# Designing a nanobody against phage protein Gp37/Gp68

The target was phage protein Gp37/Gp68 from Dyadobacter koreensis, possibly a single domain of it.

Target sequence: MIVCEPLLERIDLSPYLGDWVESVTVGGESGDEARLCNYNWVLDIRRQCIEADVPFRFKQTGANFVKDGRQYQIKRAIQHAQARKASINTEKRGID

Starting nanobody, numbered sequentially along the chain: EVQLVESGGGLVQAGGSLRLSCVASGISVSTSNLAWYRQPPGNERDWVATILRDQIVYADSVKGRFTVSRDNAKNTLYLQMNSLEPEDTATYYCWDNRNNIWGQGTLVTVSS

Nothing was measured in a laboratory: all structures and outcomes were computed predictions.

## The CDR2 and CDR3 loops

The first step was p.Asp54Ser/p.Trp95Met. In the binder's CDR2, Asp54 had formed a salt bridge with target Arg35, while Trp95 in CDR3 had only grazed target Gln71 and Gln73. In this variant, the binder's predicted hold on the target was stronger, and it became the parent sequence, the basis for further swaps.

Neither new residue made a lasting contact. Binder Asn97 gained a hydrogen bond to target Gln71, but binder Leu52 loosened from Arg35, and binder Glu44 and Arg53 lost salt bridges to target Arg70 and Glu29, respectively. These contacts did not readily explain the gain.

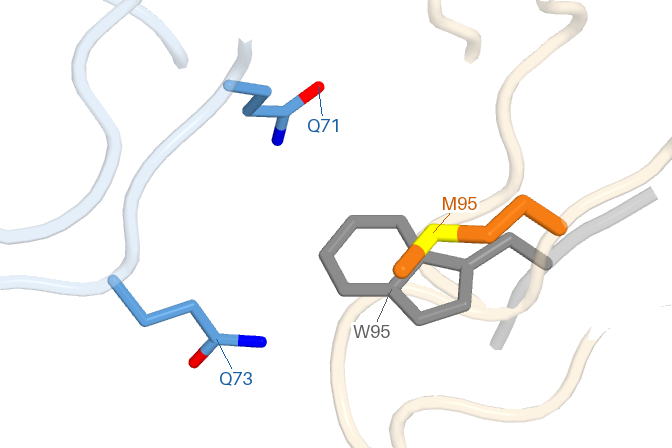
The p.Trp95Met swap beside target Gln71 and Gln73, with the old side chain gray, the new one orange and target residues blue. In every panel, a dashed line is a polar contact in that particular model; the text goes by what most predictions agree on, which may be fewer bonds.

The next step, p.Gln55Glu, changed a CDR2 residue that lay against target Arg35 and Leu36 and hydrogen-bonded to the Leu36 backbone. Compared with the parent sequence, this binder showed a large loss of predicted affinity. It could not be placed reliably on the target. Glutamate has nearly the shape of glutamine but cannot donate a hydrogen bond to a backbone carbonyl, which may have outweighed any attraction to Arg35.

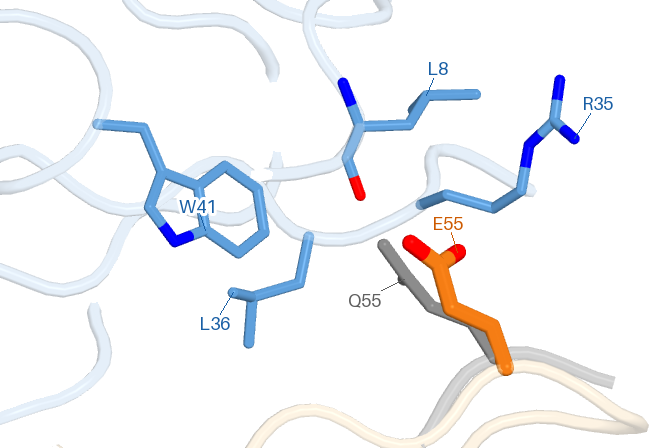
The p.Gln55Glu variant laid onto the earlier pose, with target Leu8, Arg35, Leu36 and Trp41.

In p.Leu52Ser/p.Arg53Gln, two CDR2 neighbors changed together. Leu52 had brushed target Ala34, Arg35 and Asn64, and Arg53 had rested against target Glu33 in a salt bridge. With these swaps, the nanobody ended up a much weaker predicted binder, with no dependable pose. Losing either hydrophobic bulk or the charge pair could have been responsible.

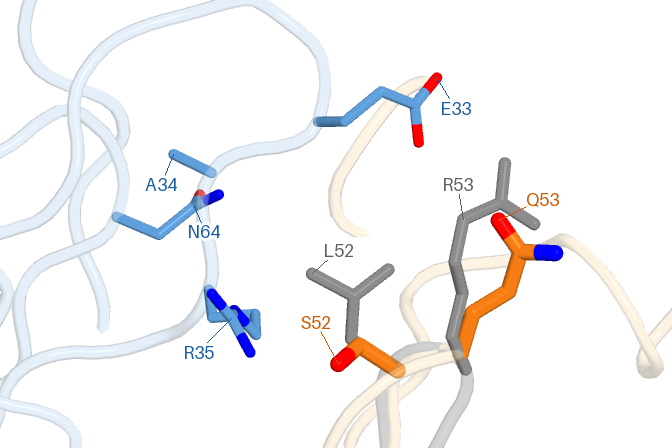
The p.Leu52Ser/p.Arg53Gln variant overlaid on the earlier pose, near target Glu33, Ala34, Arg35 and Asn64.

The step p.Leu52Gly/p.Asn97Asp altered the same leucine along with Asn97 in CDR3, which packed against and hydrogen-bonded to target Gln71 and used its backbone to bond to target Gln73. Modelled engagement of the target waned sharply, and no trustworthy complex emerged. Glycine may have made CDR2 too flexible, or aspartate may have brought an unpaired charge among neutral target amides.

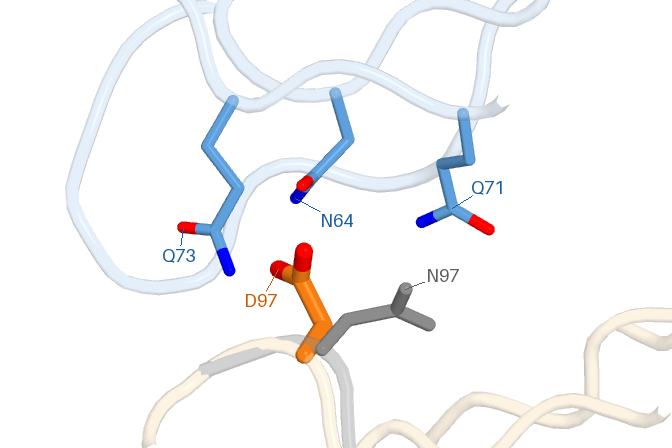
The p.Asn97Asp swap placed on the earlier pose, with target Asn64, Gln71 and Gln73.

Next came p.Thr50Tyr/p.Arg98Gly. Thr50 in CDR2 had sat against target Leu36 and Gln71, hydrogen-bonding to the latter, whereas Arg98 in CDR3 had just reached target Gln73. The pair seemed to diminish predicted affinity greatly, leaving the binding geometry uncertain. A tyrosine ring was plausibly too large for the threonine's space, although glycine could also have unsettled CDR3.

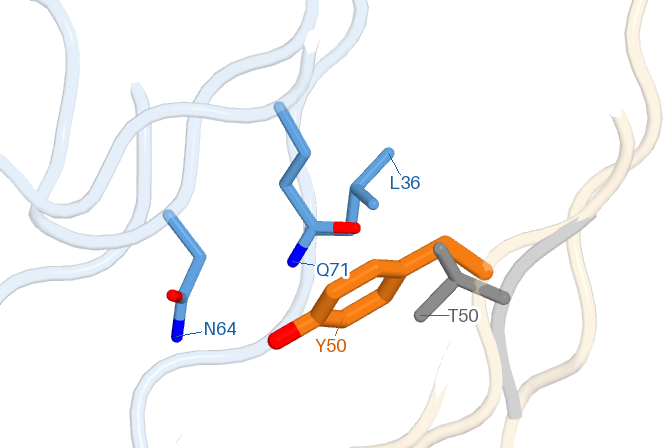
The p.Thr50Tyr swap superimposed on the earlier pose, with target Leu36, Asn64 and Gln71.

## Around target Arg35 and Leu36

The swap p.Gln55Tyr put an aromatic ring where the binder's glutamine had touched target Arg35 and bonded to the Leu36 backbone. The variant's computed hold on the target was far weaker, and its contacts could not be assigned. Tyrosine can donate a hydrogen bond, but its rigid ring probably could not bring that donor to the same spot.

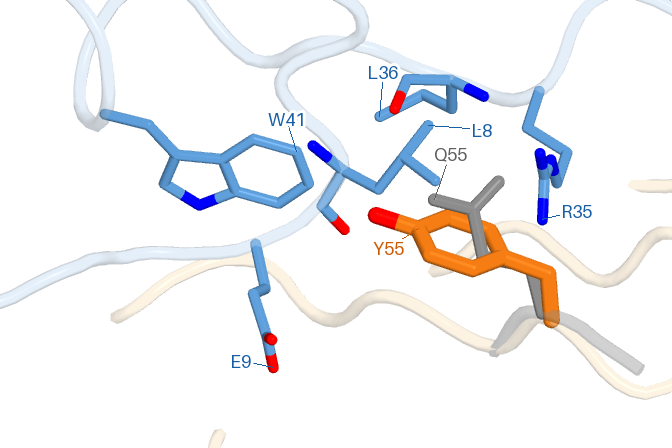
The p.Gln55Tyr variant on the earlier pose, among target Leu8, Glu9, Arg35, Leu36 and Trp41.

The step p.Gln55Asn/p.Arg98Lys shortened the binder's amide facing target Leu36 and exchanged the basic residue that skimmed target Gln73. Relative to the parent sequence, predicted affinity fell steeply, and no convincing pose was found. Asparagine, one methylene shorter, may have failed to reach the target backbone, though a cost from lysine could not be excluded.

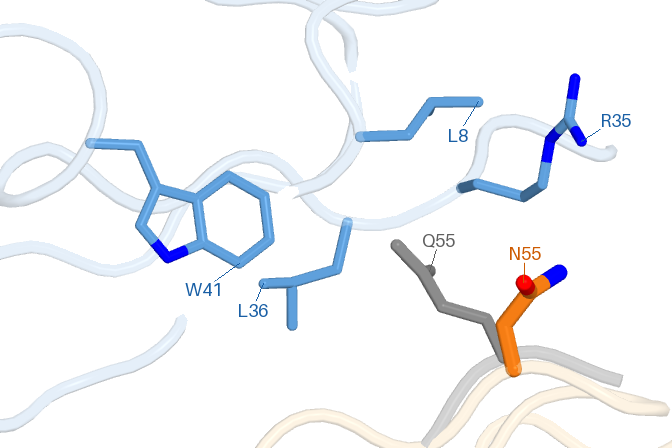
The p.Gln55Asn swap laid onto the earlier pose, with target Leu8, Arg35, Leu36 and Trp41.

With the parent sequence still that of the first step, p.Leu52Ile replaced the leucine in light contact with target Ala34, Arg35 and Asn64. The nanobody ended up a much stronger predicted binder, and this became the new parent sequence.

Ile52 nestled against target Arg35, Leu36 and Asn64, although binder Arg53 now lay close to the like-charged Arg35. Leucine and isoleucine are isomers, so shape was the likely cause: branching nearer the backbone apparently put hydrophobic bulk where this surface could meet it.

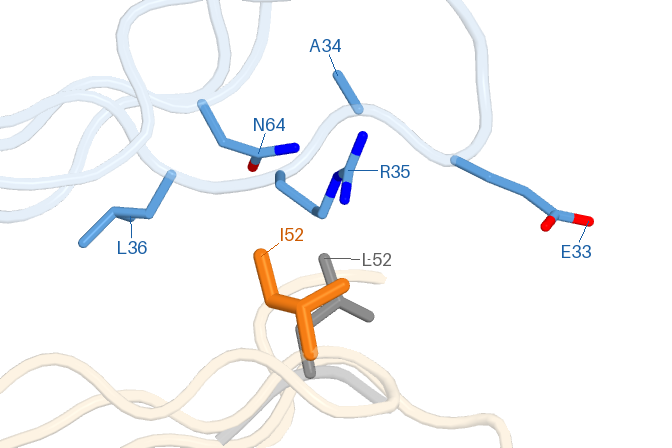
The p.Leu52Ile swap with target Glu33, Ala34, Arg35, Leu36 and Asn64.

The step p.Ile52Val/p.Arg53Lys changed that isoleucine and the binder arginine paired with target Glu33. Predicted engagement waned. Val52 kept its packing only with Arg35, and Lys53 lay against Glu33 and Arg35, bonding to the Glu33 backbone without forming the salt bridge. Hydrogen bonds from binder Asn33 to target Asn64 and from binder Asn97 to target Gln73 also vanished. Reduced packing and the missing charge pair were both plausible causes.

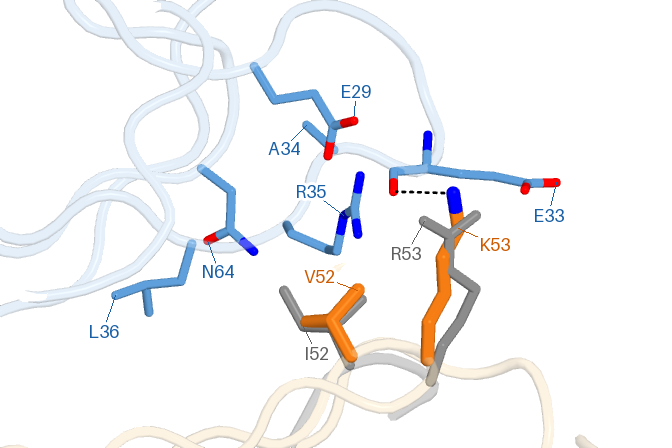
The p.Ile52Val/p.Arg53Lys swaps near target Glu29, Glu33, Arg35, Leu36 and Asn64.

In p.Thr50Asn/p.Gln55Asn, both binder positions had touched target Leu36. Thr50 had bonded to target Gln71, and Gln55, in this parent sequence, to the backbone of target Leu8 and Leu36. The swaps appeared to reduce computed affinity severely, with no reliable placement. A short reach at position 55 was again a candidate, as was losing threonine's compact fit.

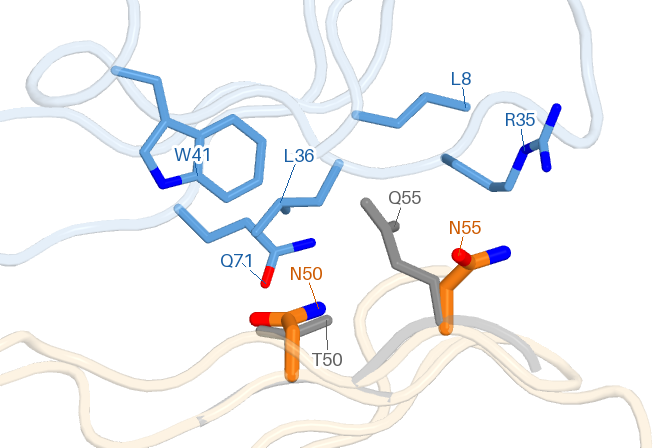
The p.Thr50Asn/p.Gln55Asn variant on the earlier pose, with target Leu8, Arg35, Leu36, Trp41 and Gln71.

## The target strand at Gln71 and the neighboring CDR2 contacts

The swap p.Asn97Gln lengthened the CDR3 amide that leaned on and bonded to target Gln71. The binder's modelled hold on the target was weaker. Gln97 kept that hydrogen bond but lost the packing and the backbone bond to target Gln73. Binder Asn33 lost its bonds to target Asn64 and Gln71, and binder Tyr37 its bond to the Gln71 backbone.

Salt bridges formed from binder Glu44 to target Arg70 and from binder Arg98 to target Glu33, while binder Lys63 approached the like-charged target Arg10. The longer side chain probably disturbed a polar network that the added bridges could not replace.

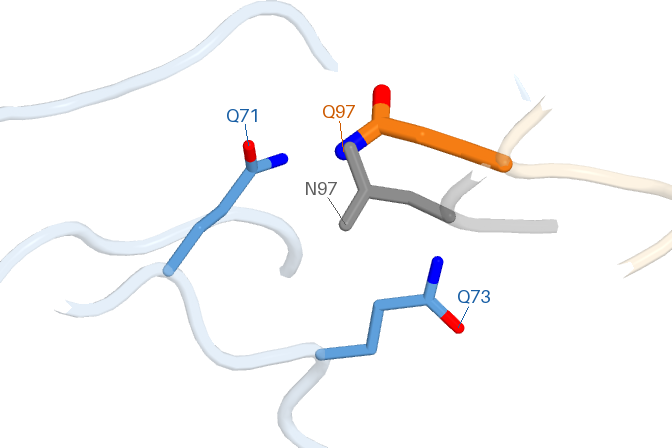
The p.Asn97Gln swap beside target Gln71 and Gln73.

The step p.Ile52Leu/p.Gln55Asn altered the binder's packing against target Arg35, Leu36 and Asn64, along with its amide bonded to the Leu8 and Leu36 backbone. Against the parent sequence, it showed a large drop in expected affinity and gave no credible pose. Leucine had already ranked far below isoleucine, so this revealed little about asparagine itself.

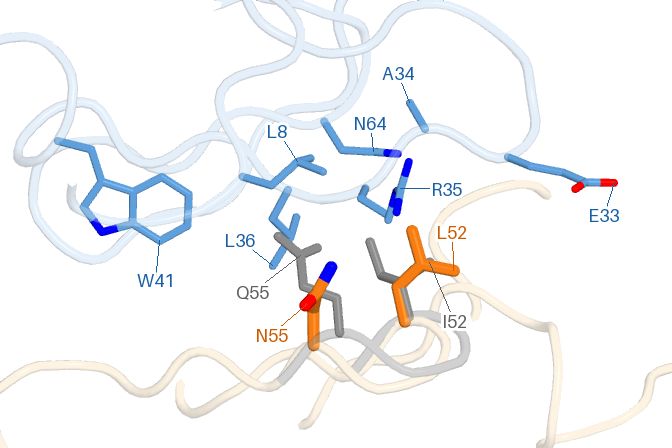
The p.Ile52Leu/p.Gln55Asn swaps near target Leu8, Arg35, Leu36, Trp41 and Asn64.

The swap p.Ile52Ala left a methyl group where isoleucine had met target Arg35, Leu36 and Asn64. The nanobody came out a far weaker predicted binder, with no well-defined position on the target. Alanine was presumably too small to span this patch.

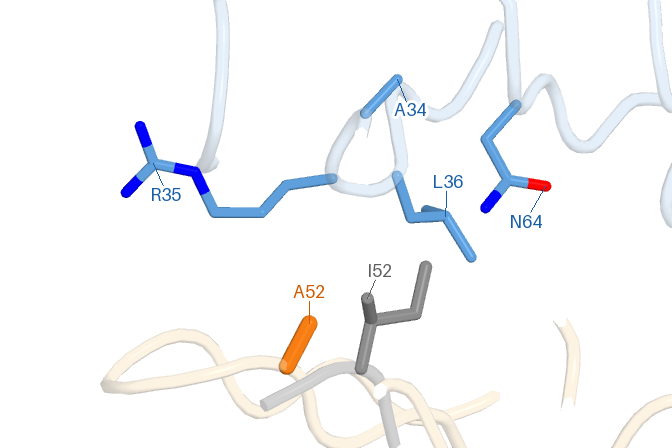
The p.Ile52Ala swap with target Ala34, Arg35, Leu36 and Asn64.

With p.Asn97Leu, a hydrocarbon of similar size replaced the binder amide bonded to target Gln71. Computed engagement declined sharply. Leu97 hardly met Gln71 or Gln73, and binder Asn33 and Tyr37 again lost their hydrogen bonds, although binder Trp47 gained one to Gln71 and binder Arg98 paired with target Glu33. Taken with the milder loss for glutamine, this suggested that both polarity and length mattered at position 97.

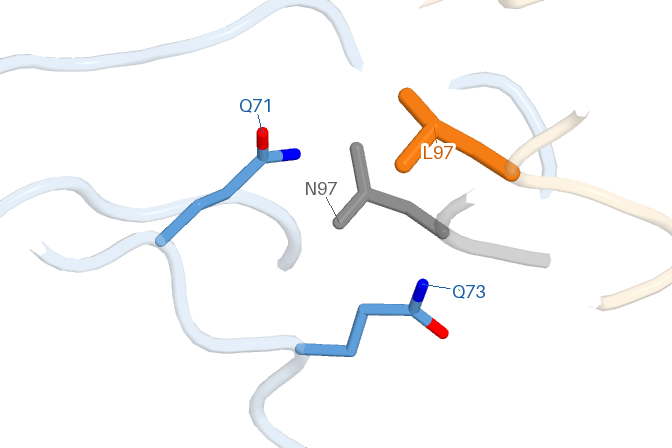
The p.Asn97Leu swap beside target Gln71 and Gln73.

The step p.Ile52Leu/p.Asn97Gln changed the binder's contacts with both the target's Arg35 patch and its Gln71 strand. It seemed to diminish predicted affinity greatly, and the pose was unresolved. Each incoming residue had been disfavored separately, and evidently neither rescued the other.

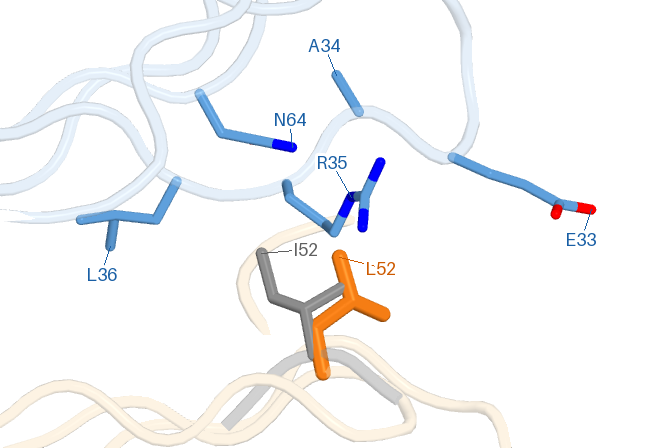
The p.Ile52Leu swap with target Glu33, Ala34, Arg35, Leu36 and Asn64.

## CDR2 beside target Arg35 and Trp41

The step p.Ser54Asp/p.Val57Ala was also made on the Ile52 parent sequence. Binder Ser54 had no persistent partner, and Val57 had rested on target Leu36 and Trp41. The variant's predicted hold on the target was stronger, and both swaps were kept.

Asp54 restored the salt bridge to target Arg35, and Ala57 still touched Trp41. Binder Arg53 settled against target Glu33, which also formed a salt bridge with binder Arg98. Meanwhile, Ile52 drew away from target Leu36 and Asn64, and binder Asn33 lost its bond to Asn64. Charge pairing may have helped, but the first step had improved while removing Asp54, so neither swap could be credited alone.

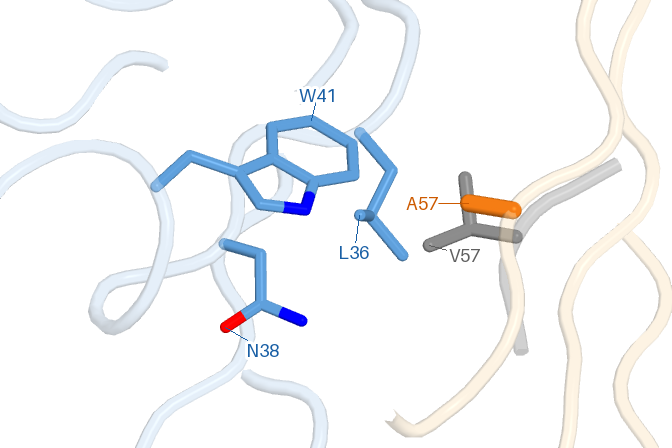
The p.Val57Ala swap with target Leu36, Asn38 and Trp41.

## The whole interface

This design, p.Leu52Ile/p.Val57Ala/p.Trp95Met relative to the start, was the best overall. It was predicted to bind far better than the starting nanobody, with moderate confidence in its interface.

Final sequence: EVQLVESGGGLVQAGGSLRLSCVASGISVSTSNLAWYRQPPGNERDWVATIIRDQIAYADSVKGRFTVSRDNAKNTLYLQMNSLEPEDTATYYCMDNRNNIWGQGTLVTVSS

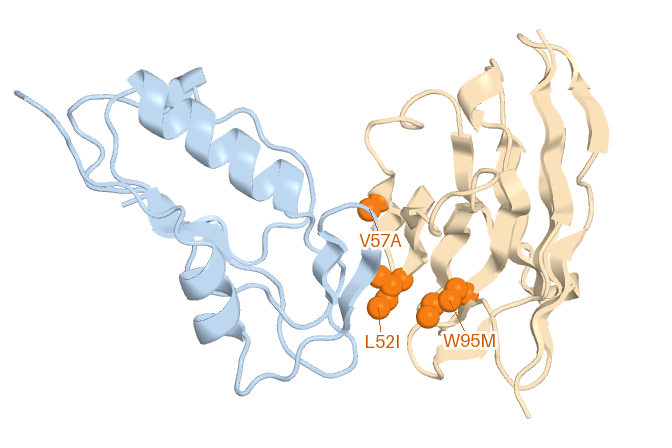
The final complex, with the target pale blue, the binder pale orange and side chains that differ from the start as orange spheres.

The predictions favored a CDR2 closely fitted to target Arg35 and Leu36. Single swaps supported isoleucine at binder position 52 for packing and glutamine at 55 for bonding to the target backbone, as well as asparagine at 97 in CDR3, facing target Gln71. Support for binder Thr50, Arg53, Asp54, Ala57, Met95 and Arg98 came only from paired swaps. The framework contacts went untested: binder Tyr37 and Trp47 met target Gln71, while binder Glu44 and Asp60 paired with target Arg70 and Arg10.

The predictions disfavored leucine or smaller residues at 52, glutamate or tyrosine at 55, and a longer or nonpolar side chain at 97. Every pair containing Asn55 or replacing Thr50 also fared badly. Overall, they favored precise shape and well-placed neutral amides over simply adding salt bridges.